# A nanobody against the Tatumella UPF0102 protein NCTC11468_03235

The starting design was a nanobody modelled against an exposed patch of strands and loops on NCTC11468_03235, a UPF0102 protein from Tatumella. All structures and binding effects described here were computed, not measured.

Target sequence: MESVFSGTDRSGTTDRTLIGKGYEWRARHFLQQAGLQWVASNVRYPYGEIDLIMRDICGWVFVEVRFRKNDRFGGALASITRDKKRRLLRAAAAWLAARQQSFATDCCRFDIIAVTGNDVQWIQNAFDTEM

Starting nanobody: QVQLQESGGGLVQPGGSLRLSCIASGRTFEELQMGWFRQVPGKERTFVSGIRDIIDFEYYVNSVKGRFTISRDRAKNTVYLQMNSLKPEDTAVYYCAALGEDSPDLYWGQGTQVTVSS

Backbone model:
């Protein structure tokens, strides 16, 4: 009836996957503390991907999470390439279509969470659905 | 498990005002996000305004910004929509909606008719 926890900490699990998951968990928890409901993470298609899908009363919130370990380039993590926008929009459209929804029928927006060191920047409505 | 009761709809002239109320029961306000949608016959429901629980962040569609104000009374589990400078295109059935932490699906009220008639 006794459970024994052995924290298999860093000696066996110091790969980069854990570091990436740490930043994604920070972004998710930040948004949950701001009142958004978590729906899904790491939604992937051949043509695009969505880091986080959140929900609020307004509608769906599709989130791109950006990380930089150092601040050598400053806080300009909010910049996102045209190709990245296109991939995110395609993935979001496909995700909505699987639910019989679309950008035209359901309220949604696209946000960026930019993490530089300990700083978190939340850019709401970072771009619209124009390609 | 969440029940929503709207009130305050009616007939008003253009430029007039109405205040809608929605009482939530079955859960406390800390467990819910709340808002308003509207529906014109033959069309889908569309978002109007919402309020998020913890930070009282207010959302408005562009067509109502500056004219409508959402607010809430946490002690009464009630959300309000103050609608000023009403226009004929605001004519619709207004639905209260709530989002709980347990599902991404919305809870709905029965609706209240708002008619803006010239």
């Amino acid at each position: 009836m006794e459970s024994v926890f052995s924290g298999t900490d860093r000696s066996g699990t110091t790969d980069r996957t854990l570091i990436g998951k740490g930043y994604e968990w920070r972004a998710r928890h930040f948004l949950q503390q701001a009142g958004l409901q978590w729906v899904a993470s790491n939604v992937r298609y051949p043509y695009g991907e969505i880091d986080l899908i959140m929900r609020d009363i307004c509608g769906w919130v599709f989130v791109e999470v950006r990380f930089r370990k150092n601040d050598r380039f400053g806080g300009a993590l909010a910049s996102i390439t045209r190709d990245k926008k296109r991939r995110l929009l395609r993935a979001a459209a496909a995700w909505l279509a699987a639910r019989q929804q679309s950008f035209a029928t359901d309220c949604c927006r696209f946000d960026i969470i930019a993490v530089t060191g300990n700083d978190v920047q939340w850019i709401q409505n970072a771009f619209d659905t124009e390609m | 498990q969440v029940q929503l009761q709207e009130s305050g709809g009616g007939l008003v002239q253009p430029g007039g005002s109405l205040r809608l109320s929605c009482i939530a029961s079955g859960r406390t306000f800390e467990e819910l996000q709340m808002g308003w949608f509207r529906q014109v016959p033959g069309k889908e429901r569309t978002f109007v305004s919402g309020i998020r629980d913890i930070i009282d962040f207010e959302y408005y569609v562009n067509s109502v910004k500056g004219r409508f104000t959402i607010s809430r009374d946490r002690a009464k589990n009630t959300v309000y929509l103050q609608m000023n400078s009403l226009k004929p295109e605001d004519t619709a059935v207004y639905y209260c909606a709530a989002l709980g932490e347990d599902s991404p699906d919305l809870y709905w009220g029965q609706g209240t008719q708002v008619t803006v008639s010239s």

Numbering runs sequentially along each chain, without an antibody scheme, and substitutions always refer to the binder.

In CDR1, Gln33 hydrogen-bonded to the backbone of target Gly35 and Ile57. In CDR2, Arg52 and Tyr59 converged on target Asp56. In CDR3, Leu99 lay across target Arg55, Asp56 and Ile57, while Gly100 and Pro104 made backbone hydrogen bonds to target Gln37 and Arg55, respectively. The framework also took part, with Phe47 against target Ile57, Cys58 and Cys107, and Glu44 against target Thr105.

Each design was built on and compared with the reference, the best design up to that point.

## Design 1: F57W

Phe57 in CDR2, which made no consistent contact with the target, became tryptophan. Predicted binding was essentially unchanged, and the starting design remained the reference. The larger ring reached target Ala34 at the end of a helix, but this apparently added little.

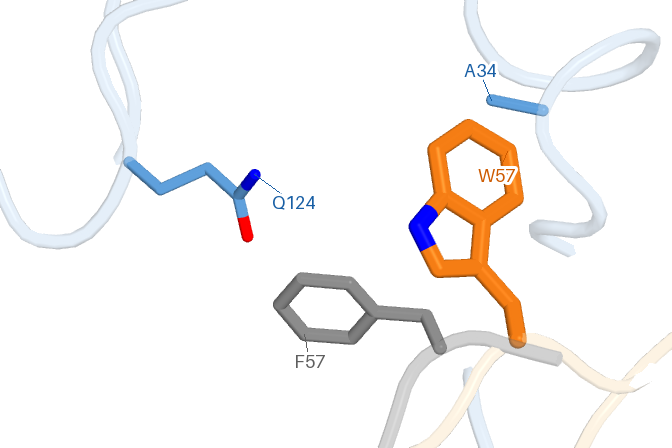
F57W near target Ala34 and Gln124, with the old side chain gray, the new one orange and target residues blue. In every panel, a dashed line is a polar contact in that particular model; some don't hold up in repeat predictions, and the text doesn't count them.

## Design 2: R52D

This substitution reversed the charge of Arg52, the CDR2 residue salt-bridged to target Asp56. By the model, the design was less likely to bind, and it was dropped. It could not be placed reliably on the target, plausibly because an attraction to Asp56 had become a repulsion.

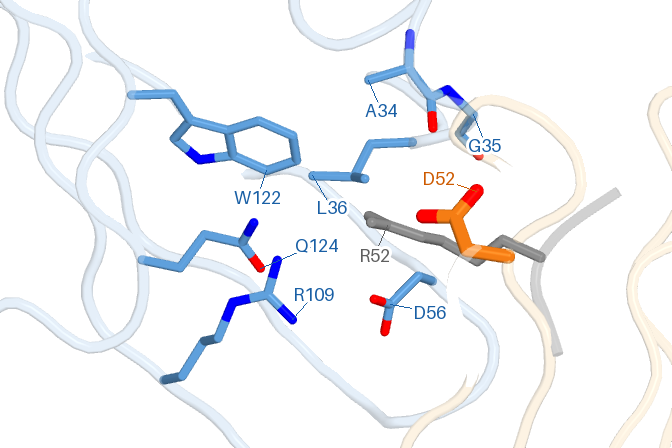
R52D laid onto the earlier pose, near target Asp56, Arg109 and Ala34 to Leu36.

## Design 3: G100K

Gly100 in CDR3, whose backbone hydrogen-bonded to target Gln37, became lysine. Predicted binding weakened, so the reference stood. No dependable complex emerged to explain why, though a long, positive side chain may sit poorly in this part of the loop.

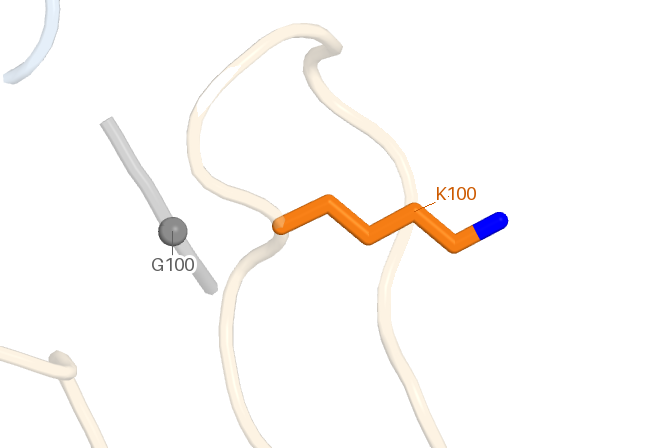
G100K, with no target residue close enough to be drawn.

## Design 4: A97L

Ala97, at the base of CDR3, only grazed target Ile57 before being enlarged to leucine. The design was less likely to bind, by the model, and was set aside. Its placement was uncertain. Leucine suits isoleucine chemically, so lack of room is the likelier problem.

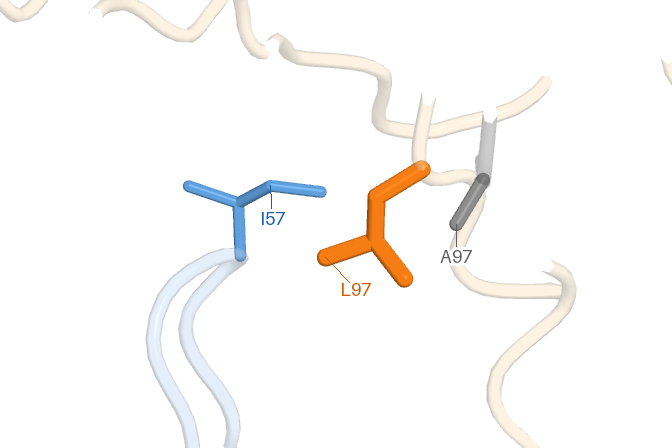
A97L beside target Ile57.

## Design 5: G35D and Y59H

Gly35 in CDR1, lightly touching target Ile57, became aspartate, while Tyr59, which lay against target Asp56 and hydrogen-bonded to it, became histidine. Together they gave weaker predicted binding and were discarded. The model found no convincing arrangement. A carboxylate beside hydrophobic Ile57 could be costly, but the two effects cannot be separated.

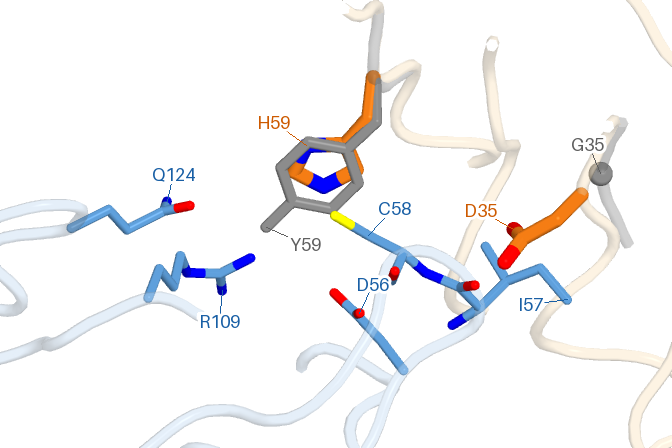
G35D and Y59H laid onto the earlier pose, near target Asp56, Ile57, Cys58 and Arg109.

## Design 6: R52W

Here tryptophan replaced Arg52, the salt-bridge partner of target Asp56. Predicted binding was weaker, and the arginine stayed. Again the complex was poorly defined. Since both an acid and an aromatic ring fell short, the position probably benefits from arginine's flexible reach and hydrogen-bond donors.

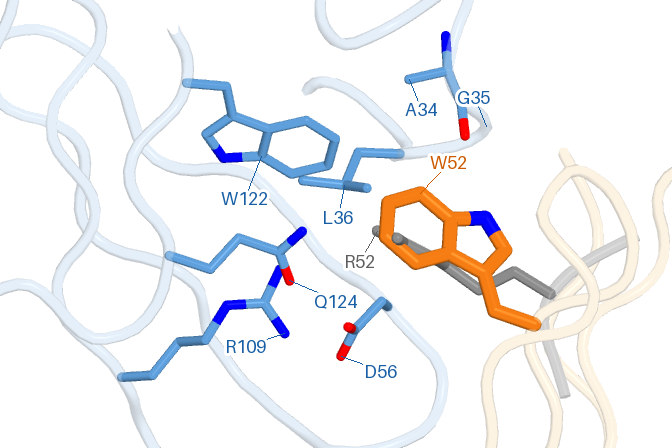
R52W near target Asp56, Arg109 and Ala34 to Leu36.

## Design 7: Y59K and G100T

Tyr59, hydrogen-bonded to target Asp56, became lysine, and Gly100, bonded through its backbone to target Gln37, became threonine. By the model, this design was more likely to bind, and it became the reference.

Lys59 formed a salt bridge with target Asp56, although it also approached the positive target Arg109. Thr100 kept the backbone bond, showing that glycine was not required there. Binder Arg52 gained a hydrogen bond to the backbone of target Gly35, and binder Glu44 met target Ala104. The new salt bridge may have helped, or threonine may have steadied the loop, but neither was tested alone.

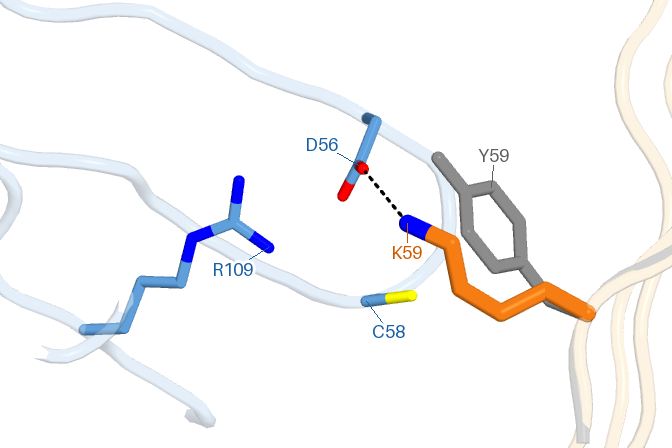
Y59K, with the old binder laid onto the new pose, near target Asp56, Cys58 and Arg109.

## Design 8: M34L and K59E

Met34 in CDR1, which brushed target Ile57, became leucine, and Lys59, paired with target Asp56, became glutamate. Predicted binding stayed about level, and the reference was kept.

Leu34 made the same faint contact. Glu59 rested against target Cys58, near the like-charged Asp56. Binder Arg52 gave up its bond to target Gly35 and paired with Asp56, close to target Arg109. That exchange may have cushioned the charge reversal.

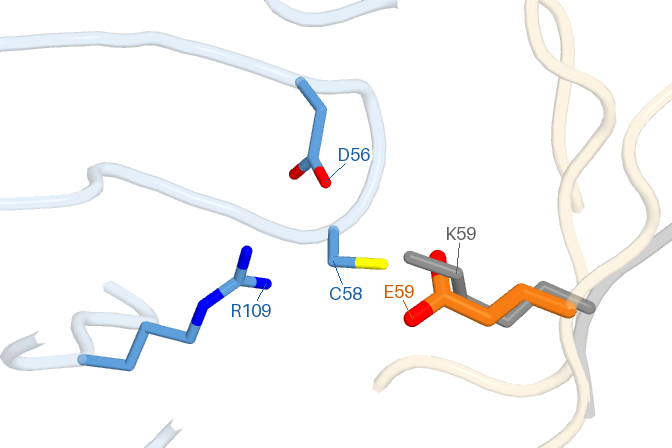
K59E near target Asp56, Cys58 and Arg109.

## Design 9: I54A

Ile54 in CDR2 had no regular partner on the target and was trimmed to alanine. Predicted binding strengthened, making this the new reference. Ala54 also stayed clear of the target, and binder Glu44 lost its contact with target Ala104. The contacts do not explain the gain, which may reflect how the loop settled.

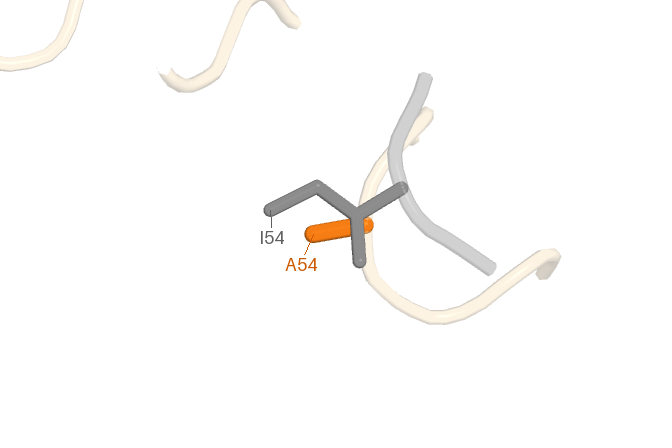
I54A, with no target residue close enough to be drawn.

## Design 10: G35L

Binder Gly35, just within reach of target Ile57, was changed to leucine. The design was far less likely to bind, by the model, and was dropped. No reliable binding geometry was found. Together with the earlier aspartate design, this suggests that Ile57 needs the space that glycine leaves open.

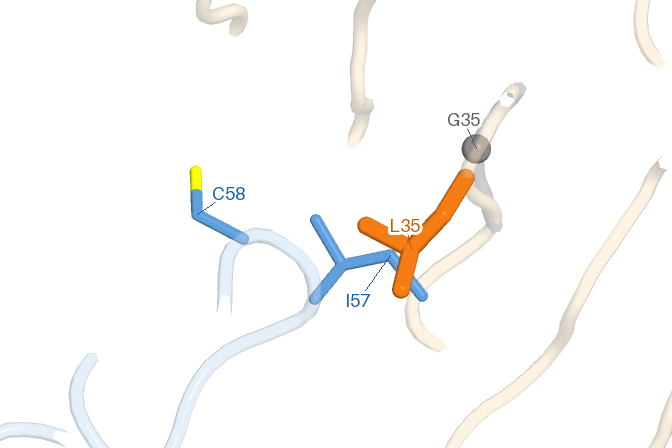
G35L laid onto the earlier pose, beside target Ile57 and Cys58.

## Design 11: S103D and P104L

In CDR3, Ser103, which grazed target Gln37, became aspartate. Pro104, which leaned on target Trp60 and hydrogen-bonded through its backbone to target Arg55, became leucine. Predicted binding was weaker, and neither was kept.

Asp103 found no lasting partner, whereas Leu104 retained proline's contacts and added target Val39. Binder Gln33 and Leu106 gained contact with target Ile57, but Leu106 left target Arg55 and binder Glu44 left target Thr105. These mixed changes do not identify which substitution was responsible.

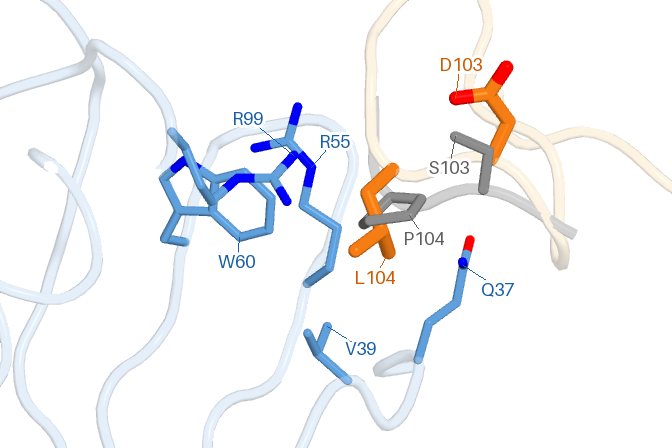
S103D and P104L near target Gln37, Val39, Arg55 and Trp60.

## Design 12: K59L

Lys59, which in this reference lay against target Cys58 and near Arg109, became leucine. The model saw little difference in binding, so lysine stayed.

Leu59 only skimmed target Asp56 and Ile57. Binder Gln33 gained a bond to the backbone of target Gly35, binder Ile55 reached target Ala34, and binder Arg52 came close to target Arg109. Gains and losses apparently balanced.

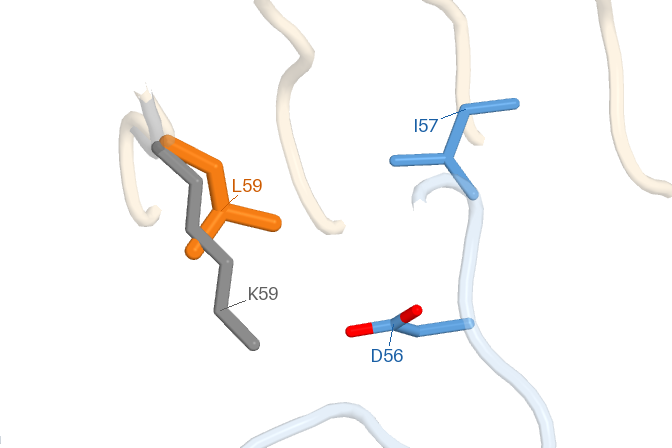
K59L, with the old binder laid onto the new pose, near target Asp56 and Ile57.

## Design 13: P104Y

Pro104, with its backbone bond to target Arg55 and its contact with target Trp60, became tyrosine. Predicted binding was much stronger, and this design took over as the reference.

Tyr104 gave up the backbone bond but lay against target Val39, Arg55 and Trp60. A broad aromatic ring probably suits this strand surface, covering valine and tryptophan while offering its face to arginine.

The rest of the interface adjusted. Framework Phe37 met target Ile57 and Cys58, and binder Gln33 traded its bond to the Ile57 backbone for one to target Gln37. Binder Glu44 and Lys59 lost their contacts with target Thr105 and Cys58, respectively.

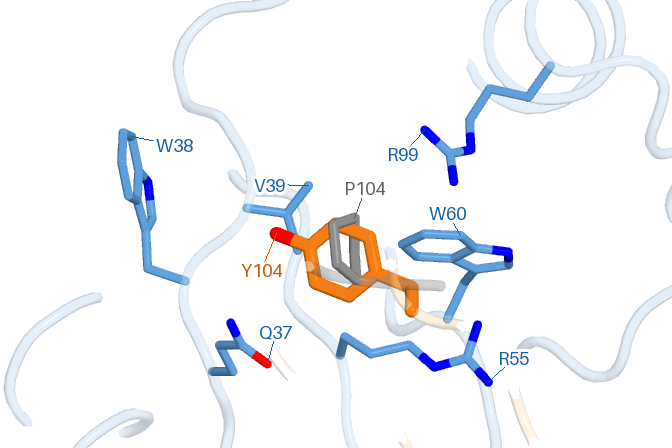
P104Y among target Gln37, Val39, Arg55 and Trp60.

## Design 14: E31I and Y104P

Glu31 in CDR1, which had no persistent target contact, became isoleucine, and Tyr104, covering target Val39, Arg55 and Trp60, reverted to proline. By the model, the design was less likely to bind, and the reference held.

Ile31 remained unengaged. Pro104 touched target Gln37, Arg55 and Trp60 and recovered its backbone bond, but missed Val39. The nanobody shifted, with binder Phe37 losing target Cys58 and binder Phe47 losing target Ile57. Given the previous design, removing tyrosine is the likelier cause, though E31I was not isolated.

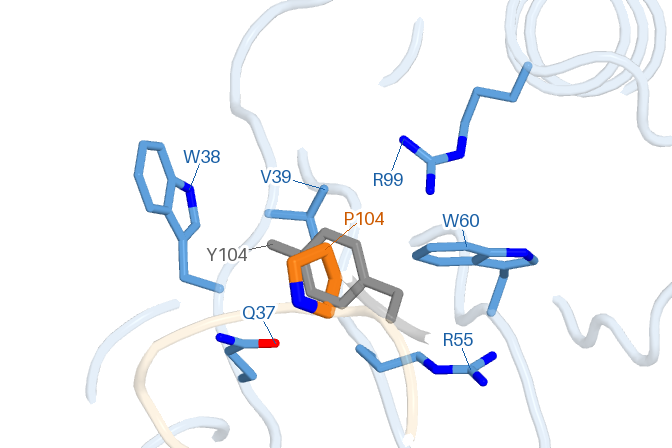
Y104P among target Gln37, Val39, Arg55 and Trp60.

## Design 15: E101S

Glu101 in CDR3 lay along target Gln37 and hydrogen-bonded to it through the backbone. Replacing it with serine made predicted binding much weaker, so glutamate stayed.

Ser101 kept the bond but no longer nestled against Gln37. Binder Phe37 lost target Cys58 and binder Ala97 lost target Ile57, and new contacts from binder Gln33, Leu99 and Tyr104 evidently did not compensate. Glutamate's length, charge or both may have helped seat the loop.

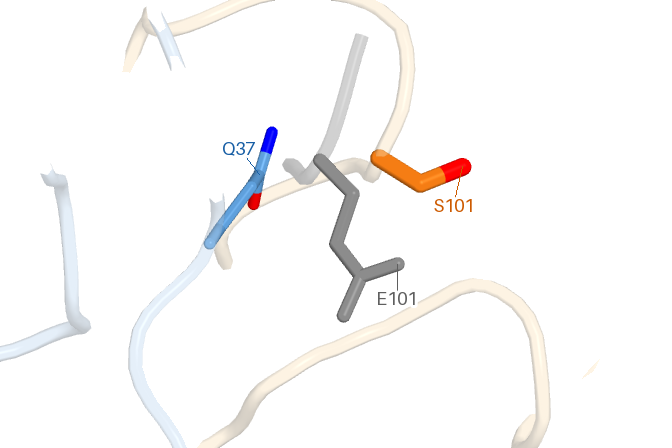
E101S beside target Gln37.

## Design 16: E101D

Glu101, the residue lying along target Gln37, was shortened to aspartate with its charge intact. This design was less likely to bind, by the model, and was not kept.

The backbone bond survived, but the close fit against Gln37 did not, and binder Ile55 lost target Gly35. The milder loss than with serine suggests that charge helps, while the full benefit needs glutamate's reach.

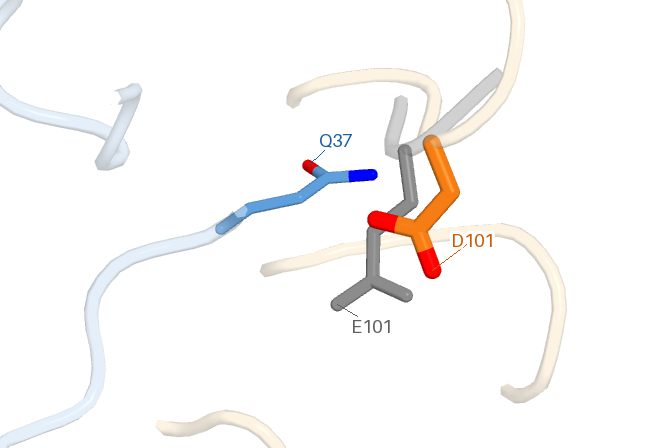
E101D beside target Gln37.

## Design 17: K59L

Leucine again replaced Lys59, now in the Tyr104 reference, where the lysine's only notable interaction was its proximity to target Arg109. Predicted binding fell sharply, and lysine was retained.

The complex could not be modelled with confidence, and the contacts do not explain the loss. Since the same substitution was neutral before P104Y, the needs of this position seem to depend on the surrounding interface.

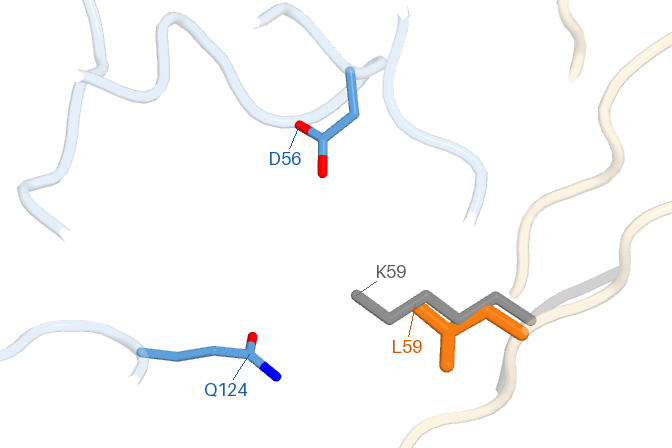
K59L laid onto the earlier pose, near target Asp56 and Gln124.

## Design 18: S103T

Ser103, now lightly touching target Arg99, became threonine. The design was about as likely to bind, by the model, and the reference was unchanged. Thr103 made a backbone hydrogen bond to that helical arginine, apparently with little net benefit.

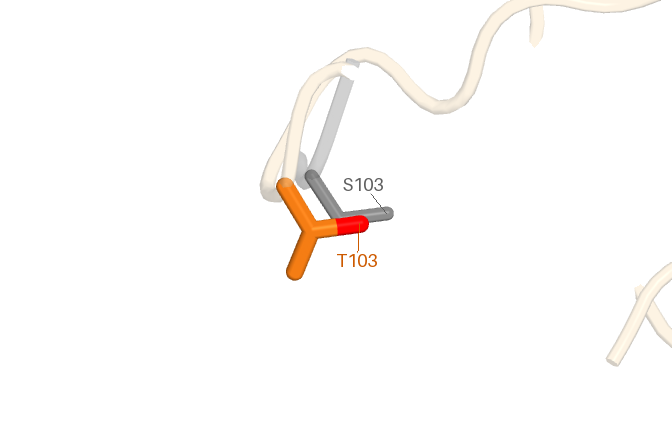
S103T, with no target residue close enough to be drawn.

## The best design and what the target wants

Design 13 was the best overall, carrying I54A, Y59K, G100T and P104Y. Its predicted binding was much stronger than that of the start, although the modelled interface was only moderately confident.

Final nanobody: QVQLQESGGGLVQPGGSLRLSCIASGRTFEELQMGWFRQVPGKERTFVSGIRDAIDFEKYVNSVKGRFTISRDRAKNTVYLQMNSLKPEDTAVYYCAALTEDSYDLYWGQGTQVTVSS

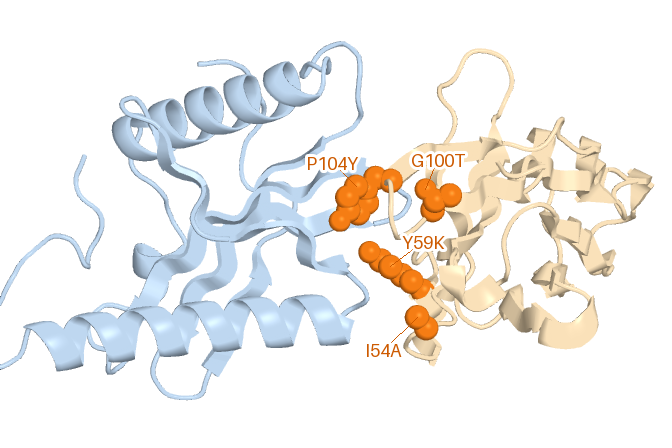
The final complex, with the target pale blue, the binder pale orange and side chains that differ from the start as orange spheres.

The predictions favor a hydrophobic pocket for target Ile57 and Cys58, lined by binder Phe37, Phe47, Ala97 and Leu99, with positions 35 and 97 kept small. On the neighboring strands, they favor an aromatic residue at binder position 104, here tyrosine, over target Val39, Arg55 and Trp60. Target Gln37 is the polar focus, engaged by binder Gln33, Arg52 and a full-length Glu101.

In CDR2, the predictions favor Arg52, which finally bonded to the backbone of target Leu36, along with Ala54 and, in this setting, Lys59. Binder Ile55 and Phe57 cover the target's Ala34 and Gly35 edge. The changes to avoid are bulk at binder positions 35 and 97, an acid or large ring at 52, lysine at 100, a shorter side chain at 101, and leucine at 59 once Tyr104 is present.